# A Nanobody Against a DUF167 Domain-Containing Protein

The target is a DUF167 domain-containing protein from Diaporthales, possibly shown as only one domain.

Target sequence: MASHRVLQFVAGAKKKPPTVYLHCHVKPGASKVREGITALTDSTIEICVSAVPKDGESNKAVLAVLSEVLGVPKSDLQITRGAKSRDKVIALAGKAIQDGERECISRLLKRLDDAIGSNNS

Starting nanobody, numbered sequentially along the chain: QVQLQESGGGLVQAGGSLRLSCTVSGRTDGIRTMGWFRQAAGKGREFVAAMILIGGVTYHTDSVKGRFTISKDSAKNTMYLQMNSLKPEDTAVYYCAHSFRVIDLFRPELYDNWGQGTQVTVSS

Predicted structure:
């Protein structure tokens, strides 16, 4: 469904830190050379991973790809929806998103886009 | 290639409004960024506002924040700059530009193509 933005910033409150939700579609079982971000749309980050199509292996690979691309520790990333689905929602928290919604979303989008441009060349 | 054509400029009294249009034609698939810059007489091009098309992220320079609004109509391949509460210091040639990448929005050298510009003159 295209009823959501690809990155969704949720502002922090006194009891809850700010969070960015990443909406991903995952293709498991790809070759290692094709592993990474393959497309970025208004609603979805398309990700290929080389792990076999078992949810645990695929999930680890997705978090590793996002950690590398976004320049964030894996510990700042958590799958919050779709652990057993190709369509996943991943929460990002921590230092990487403390500079405000506009700055954070722009930086994350730039990193994701740069990862596609490198793969498409 | 991509062609950009601005329209909607003109002469307006201070406090008035104008809406600029930037119509995009040619190979428009894959455009990631659209922006507005302006150039007053004797000055360089300066950033006004931009949009990262994926995610709908918009930015406005501080001097226009709250007065100018960037938006787009995807059906018409047209980006708009709504300019309200215009001041004489907004007088400039306004240019639209695009990039196929998500870029540092303030840096005009990173944009791939530019329109020819439209004059906005705000009289007191």
């Amino acid at each position: 469904m295209a009823s959501h933005r690809v990155l969704q910033f949720v502002a922090g409150a006194k009891k809850k830190p700010p969070t960015v939700y990443l909406h991903c579609h995952v293709k498991p079982g790809a070759s290692k050379v094709r592993e990474g971000i393959t497309a970025l749309t208004d609603s979805t980050i398309e990700i290929c991973v080389s792990a076999v199509p078992k949810d645990g292996e695929s999930n680890k690979a997705v978090l590793a790809v996002l950690s590398e691309v976004l320049g964030v520790p894996k510990s700042d990333l958590q799958i919050t929806r779709g652990a057993k689905s190709r369509d996943k929602v991943i929460a990002l928290a921590g230092k990487a998103i403390q500079d405000g919604e506009r700055e954070c979303i722009s930086r994350l989008l730039k990193r994701l886009d740069d990862a596609i441009g490198s793969n498409n060349s | 290639q991509v062609q950009l054509q601005e329209s909607g400029g003109g002469l307006v009294q201070a406090g008035g409004s104008l809406r600029l249009s930037c119509t995009v034609s040619g190979r428009t698939d894959g455009i990631r960024t659209m922006g507005w810059f302006r150039q007053a007489a004797g000055k360089g091009r300066e950033f006004v506002a931009a949009m990262i098309l994926i995610g709908g992220v918009t930015y406005h320079t501080d001097s226009v924040k709250g007065r100018f609004t960037i938006s787009k109509d995807s059906a018409k391949n047209t980006m708009y700059l709504q300019m309200n509460s215009l001041k004489p210091e907004d007088t400039a040639v306004y240019y639209c530009a695009h990039s196929f990448r998500v870029i540092d929005l303030f840096r005009p050298e990173l944009y791939d193509n530019w329109g020819q510009g439209t004059q906005v003159t705000v009289s007191s």

The structures and binding effects described here are all computed, not measured, and only experiment could confirm them.

## 1. Ile54Glu + Thr58Gln

The first round makes two replacements in the binder's second binding loop, CDR2. Judged against the incumbent, here the starting design, the Ile54Glu + Thr58Gln variant's predicted hold on the target is much looser, and the incumbent stays. Ile54 packs against the target's Leu40 and Thr41, while Thr58 only grazes Arg102. The double variant has no reliable modelled placement, so its new contacts are unknown. A charged glutamate probably suits the greasy side of Leu40 poorly, but the pair cannot be separated.

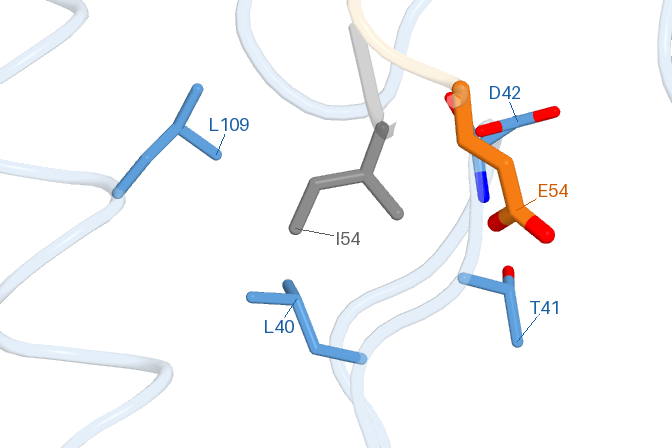
Close-up of Ile54Glu laid onto the earlier design's pose, with the old side chain gray, the new one orange, and target residues Leu40, Thr41, Asp42 and Leu109 blue. Only one of the repeated predictions is pictured each time, with dashes for its possible hydrogen bonds; only those that persist from model to model count as bonds in the text.

## 2. Gly55Ile

This replacement gives CDR2's Gly55 a bulky, greasy side chain. After Gly55Ile, the binder is expected to bind far more loosely, and the incumbent is kept. Gly55 makes only slight contact with the target's Arg5 and Asp42. The model offers no trustworthy position for the isoleucine variant; perhaps the added bulk does not fit this version of the interface.

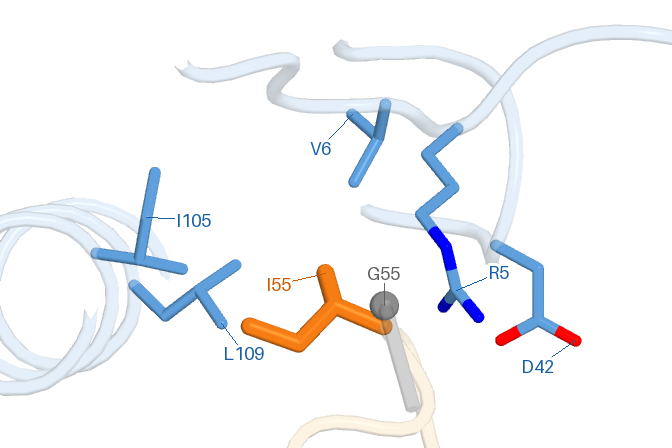
Close-up of Gly55Ile laid onto the earlier design's pose, with target residues Arg5, Val6, Asp42, Ile105 and Leu109.

## 3. Leu105Tyr

Here the change is in CDR3, the third binding loop. Variant Leu105Tyr is predicted to be affinity-enhancing, by a plain margin, and becomes the new incumbent. Leu105 has no steady contact with the target. Tyr105 hydrogen-bonds to the target's Glu103 and packs against Ser106. Elsewhere, the backbone of binder Thr58 gains a hydrogen bond to Arg102, and binder Lys65 no longer sits close to that like-charged arginine. A likely reason for the gain is that tyrosine brings both a polar group and a broad ring to a polar patch.

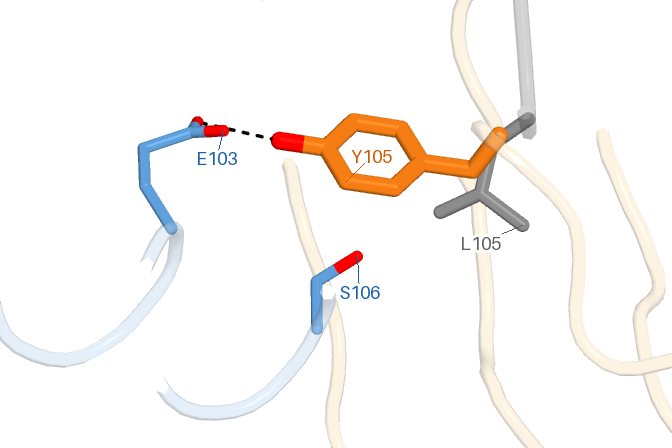
Close-up of Leu105Tyr with target residues Glu103 and Ser106.

## 4. Leu53Ser

This round replaces a greasy CDR2 residue with a small polar one. In the computational screen, Leu53Ser is predicted to leave binding about unchanged, and the incumbent stays. Leu53 brushes the target's Asp42, and Ser53 does the same. With so little contact on either side of the change, the side chain probably contributes little here.

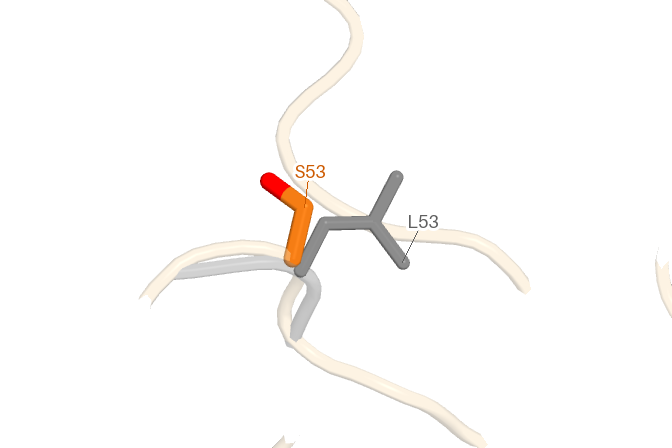
Close-up of Leu53Ser, with no target residue close enough to be drawn.

## 5. Arg32Ile

Arg32, in the first binding loop, CDR1, gives way to a greasy residue of middling size. Judged against the incumbent, the Arg32Ile variant's predicted grip on the target is much looser, so the replacement is not carried forward. Arg32 forms a salt bridge with the target's Asp113. The isoleucine variant has no dependable modelled pose. Isoleucine carries no charge to pair with the aspartate, which plausibly explains the loss.

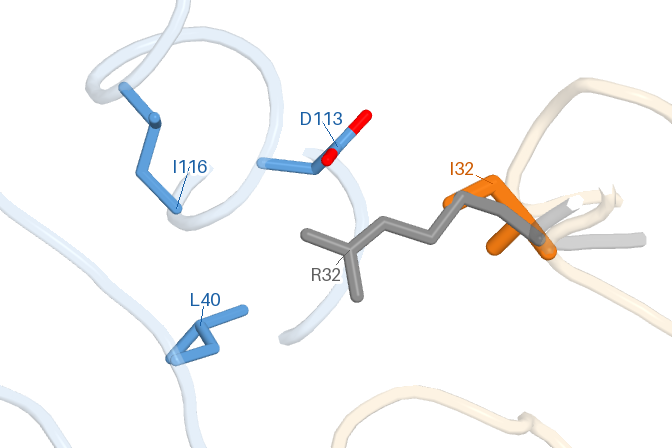
Close-up of Arg32Ile with target residues Leu40, Asp113 and Ile116.

## 6. Leu53Ile + Asp104Tyr

One replacement falls in CDR2 and the other in CDR3. After Leu53Ile + Asp104Tyr, the binder is predicted to bind more loosely, and the incumbent remains. Residue 53 grazes the target's Asp42 before and after. Asp104 packs against Lys110; Tyr104 reaches Ser106, Arg107 and Lys110. Binder Val57 also gains packing on Arg102, and Tyr59 a hydrogen bond to Ser106. The added contacts do not explain the poorer result. Losing a negative charge beside Lys110 may matter, but the two replacements are not tested apart.

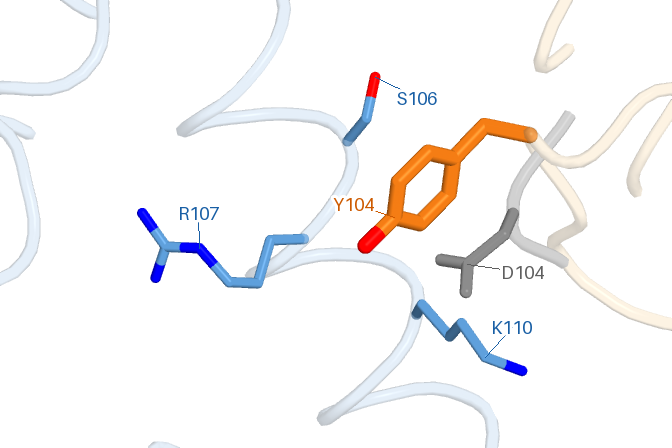
Close-up of Asp104Tyr with target residues Ser106, Arg107 and Lys110.

## 7. Arg32Lys

CDR1's position 32 is tried again, this time with its positive charge preserved. Variant Arg32Lys is predicted to be roughly affinity-preserving, and the incumbent keeps its arginine. Lys32 maintains the salt bridge with the target's Asp113 and also packs against it. Taken with the isoleucine variant, this suggests that a positive charge is what matters most at this position.

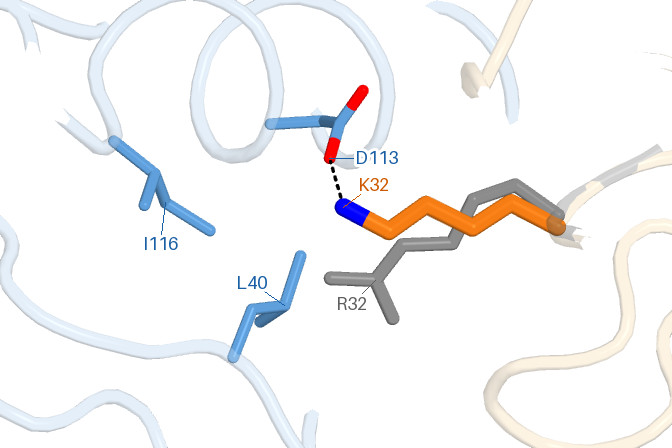
Close-up of Arg32Lys with target residues Leu40, Asp113 and Ile116.

## 8. Gly55Arg

Position 55 in CDR2 now receives a long, positively charged side chain. In the computational screen, Gly55Arg is predicted to weaken binding greatly, and the replacement is dropped. In the incumbent, Gly55 makes a hydrogen bond through its backbone to the target's Asp42. No reliable pose emerges for the arginine variant. Asp42 might welcome a positive charge, but the target's own Arg5 is also nearby and could repel it.

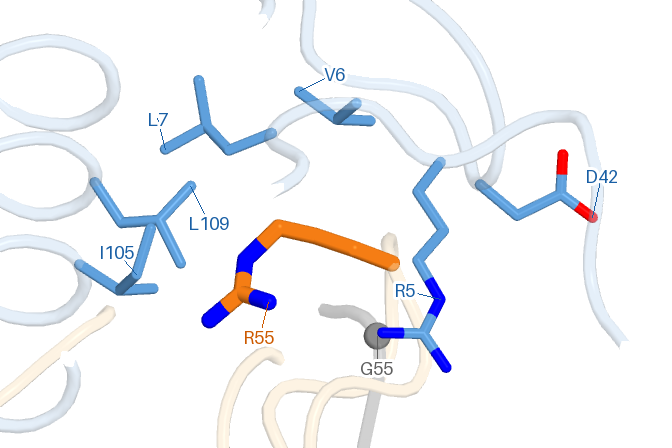
Close-up of Gly55Arg with target residues Arg5, Val6, Leu7, Asp42, Ile105 and Leu109.

## 9. Arg32Ser

This round puts a short, uncharged polar residue at position 32 in CDR1. Judged against the incumbent, the Arg32Ser variant's computed hold on the target is much looser, and Arg32 stays. The arginine's salt bridge with the target's Asp113 has no counterpart in serine, and the variant lacks a credible modelled placement. Polarity alone is apparently not enough without the charge.

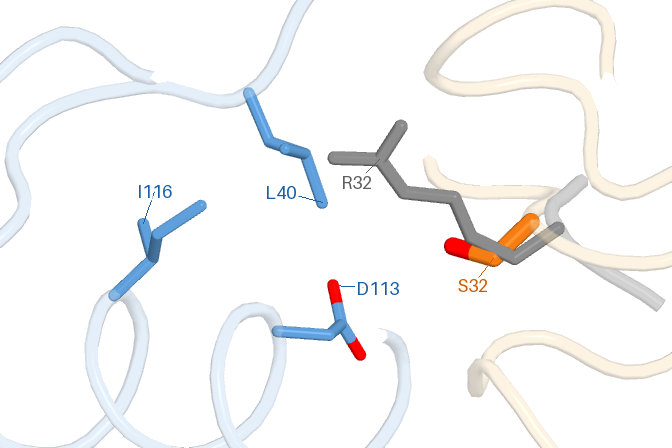
Close-up of Arg32Ser with target residues Leu40, Asp113 and Ile116.

## 10. Ile54Ser + Val57Gln

Two greasy CDR2 residues become polar together. After Ile54Ser + Val57Gln, the binder is predicted to bind far more loosely, and neither replacement is kept. Ile54 packs against the target's Leu40, whereas Val57 lightly touches Arg102 and Ile105. The variant's placement is too uncertain to show what replaces those contacts. Polar side chains are probably a poor match for Leu40 and Ile105, though the result cannot be assigned to either position.

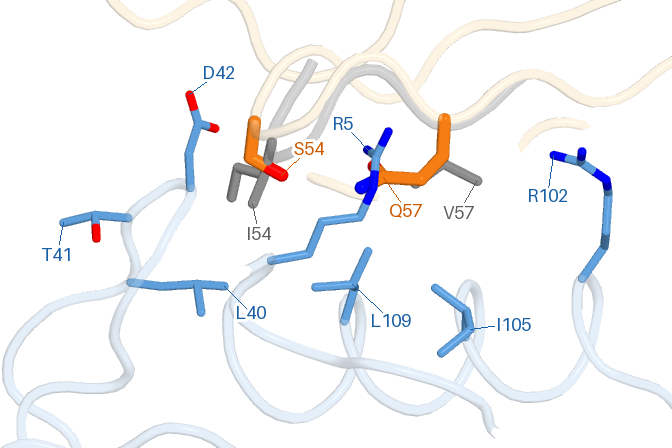
Close-up of Ile54Ser + Val57Gln laid onto the earlier design's pose, with target residues Arg5, Leu40, Thr41, Asp42, Arg102, Ile105 and Leu109.

## 11. Val57Leu + Val102Ile

Both replacements enlarge a greasy side chain, one in CDR2 and one in CDR3. Variant Val57Leu + Val102Ile is predicted to be plainly affinity-enhancing, and both changes enter the new incumbent. Val57's light touches on the target's Arg102 and Ile105 give way to firm packing by Leu57 on Ile105. Position 102 keeps the same contacts: packing on Leu109, Lys110 and Asp113, plus a hydrogen bond from its backbone to Asp113. The extra greasy surface on Ile105 may help, but the pair leaves the credit unassigned.

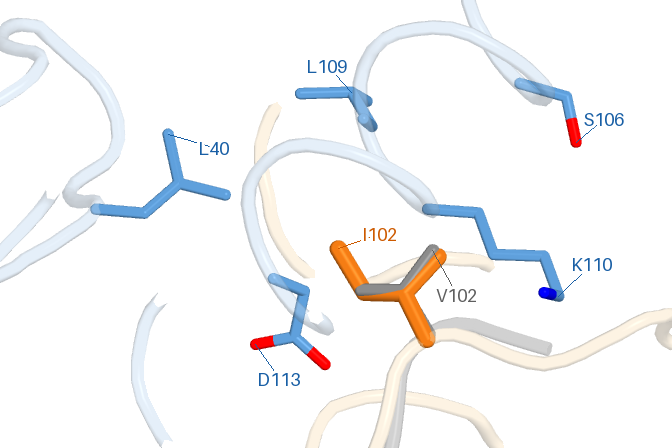
Close-up of Val102Ile with target residues Leu40, Ser106, Leu109, Lys110 and Asp113.

## 12. Ile54Val

This CDR2 replacement stays greasy but is slightly smaller. In the computational screen, Ile54Val is predicted to weaken binding, and the incumbent retains Ile54. The isoleucine packs against the target's Thr41 and Leu109. Val54 has only light contact with Val6, Leu40, Thr41, Asp42 and Leu109. Its smaller side chain probably fills the site less well, even though it comes near more residues.

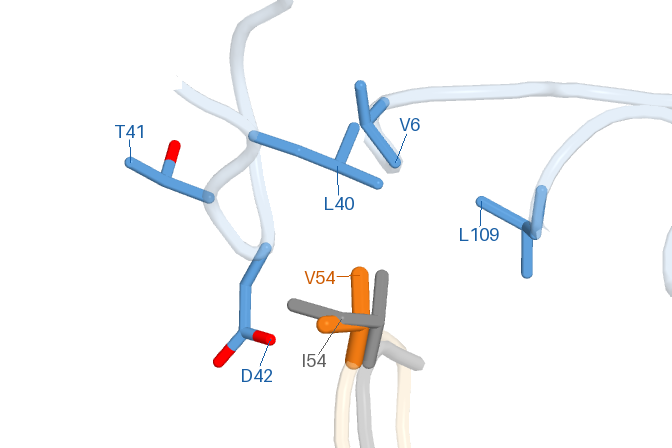
Close-up of Ile54Val with target residues Val6, Leu40, Thr41, Asp42 and Leu109.

## 13. Arg32Tyr

An aromatic residue now takes position 32 in CDR1. Judged against the incumbent, the Arg32Tyr variant's predicted hold on the target is much looser, and the arginine remains. Arg32's side chain both hydrogen-bonds to the backbone of the target's Leu40 and forms the salt bridge with Asp113. The tyrosine variant yields no confident placement. A neutral ring cannot replace the salt bridge, a likely reason for the large loss.

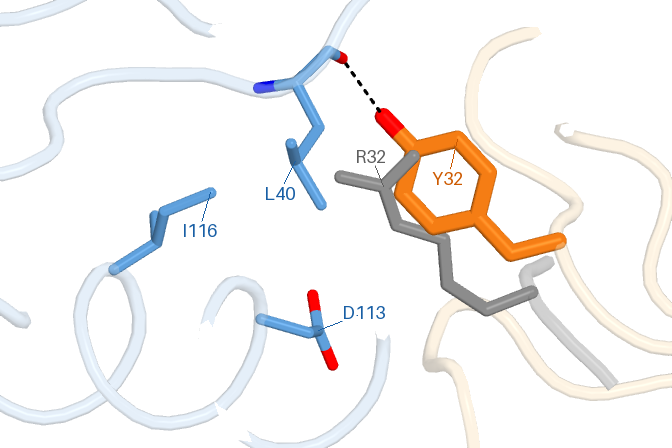
Close-up of Arg32Tyr with target residues Leu40, Asp113 and Ile116.

## 14. Tyr59Ser

In CDR2, a large aromatic residue is exchanged for a small polar one. After Tyr59Ser, the binder is expected to bind far more loosely, so Tyr59 stays. Its side chain hydrogen-bonds to the backbone of the target's Arg102 and packs on Arg102 and Ser106. Ser59 has no lasting contact with the target, and the hydrogen bond from neighboring Thr58's backbone to Arg102 disappears too. Serine is probably too small to cover the same surface.

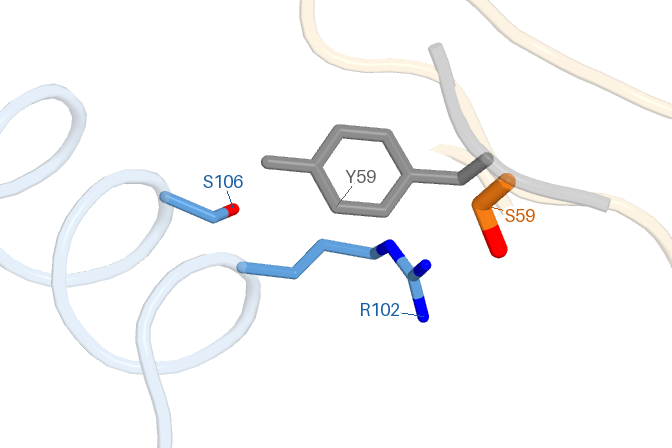
Close-up of Tyr59Ser with target residues Arg102 and Ser106.

## 15. Gly55Ile

The CDR2 replacement from the second round returns, now alongside Leu57, Ile102 and Tyr105. Variant Gly55Ile is predicted to be plainly affinity-enhancing this time, and it joins the incumbent. Gly55 gives up its backbone hydrogen bond to the target's Asp42, while Ile55 packs on Arg5 and Leu109. Ile54 loses its packing on Leu109. The new greasy contact with Leu109 may outweigh these losses. The contacts do not reveal which earlier replacement makes the difference between the two attempts.

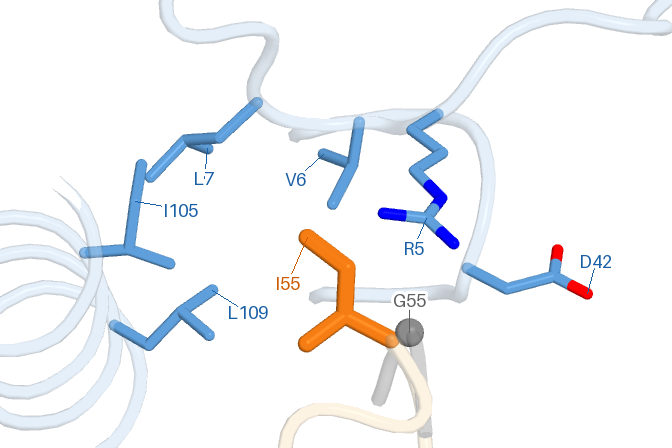
Close-up of Gly55Ile with target residues Arg5, Val6, Leu7, Asp42, Ile105 and Leu109.

## 16. Arg32Met + Ile55Leu

This round pairs a neutral CDR1 replacement with a change of greasy shape in CDR2. In the computational screen, Arg32Met + Ile55Leu is predicted to weaken binding greatly, and the incumbent stands. Arg32's hydrogen bond to Leu40's backbone and its salt bridge with Asp113 are replaced by Met32's faint touch on Asp113. Leu55 packs on the target's Arg5 and Val6, and its backbone hydrogen-bonds to Asp42. Ile54 regains Leu109 but loses Leu40 and Asp42, and Ile52 loses Ser106. The missing charge at position 32 is a likely contributor; the effect of Leu55 alone remains unknown.

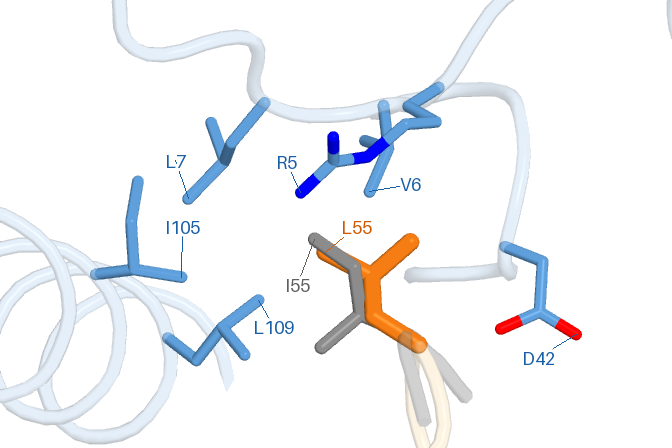
Close-up of Ile55Leu with target residues Arg5, Val6, Leu7, Asp42, Ile105 and Leu109.

## The overall best design

The best design is the incumbent from round 15, carrying Gly55Ile, Val57Leu, Val102Ile and Leu105Tyr. It is predicted to bind far better than the starting nanobody.

Final sequence: QVQLQESGGGLVQAGGSLRLSCTVSGRTDGIRTMGWFRQAAGKGREFVAAMILIIGLTYHTDSVKGRFTISKDSAKNTMYLQMNSLKPEDTAVYYCAHSFRIIDYFRPELYDNWGQGTQVTVSS

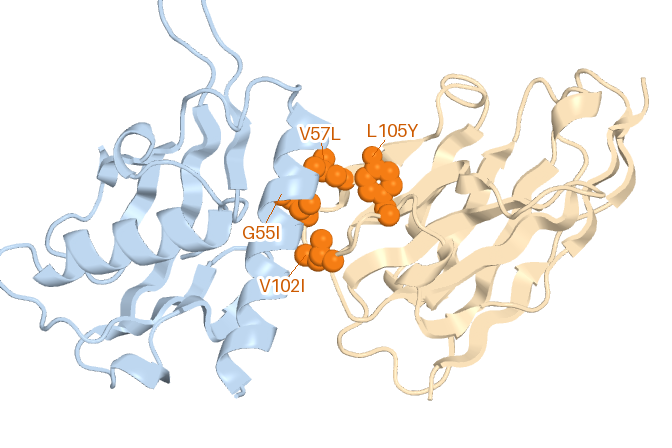
The whole final complex, with the target pale blue, the binder pale orange, and the side chains that differ from the start shown as orange spheres.

## What this target wants from a binder

The predictions favor a positive charge at binder position 32, facing the target's Asp113. Lysine serves about as well as arginine, while isoleucine, serine and tyrosine each fare far worse. Position 59 favors a large aromatic side chain that can cover Arg102 and Ser106; serine is too little.

Position 54 favors isoleucine beside Leu40 and Thr41. Even valine is predicted to be weaker, and the polar replacements fail in combinations. Greasy residues also look suitable at 57 and 102, near Ile105 and Leu109, although their gain was seen only together. At 55, isoleucine helps only in the later design, and arginine is best avoided.

Tyrosine at 105 suits the polar patch of Glu103 and Ser106. Aspartate at 104, next to Lys110, is worth keeping, though its replacement was tested only as part of a pair. Position 53 tolerates serine and appears to matter little. Arg101, modelled in salt bridges with Asp113 and Asp114, was never varied, so its importance remains open.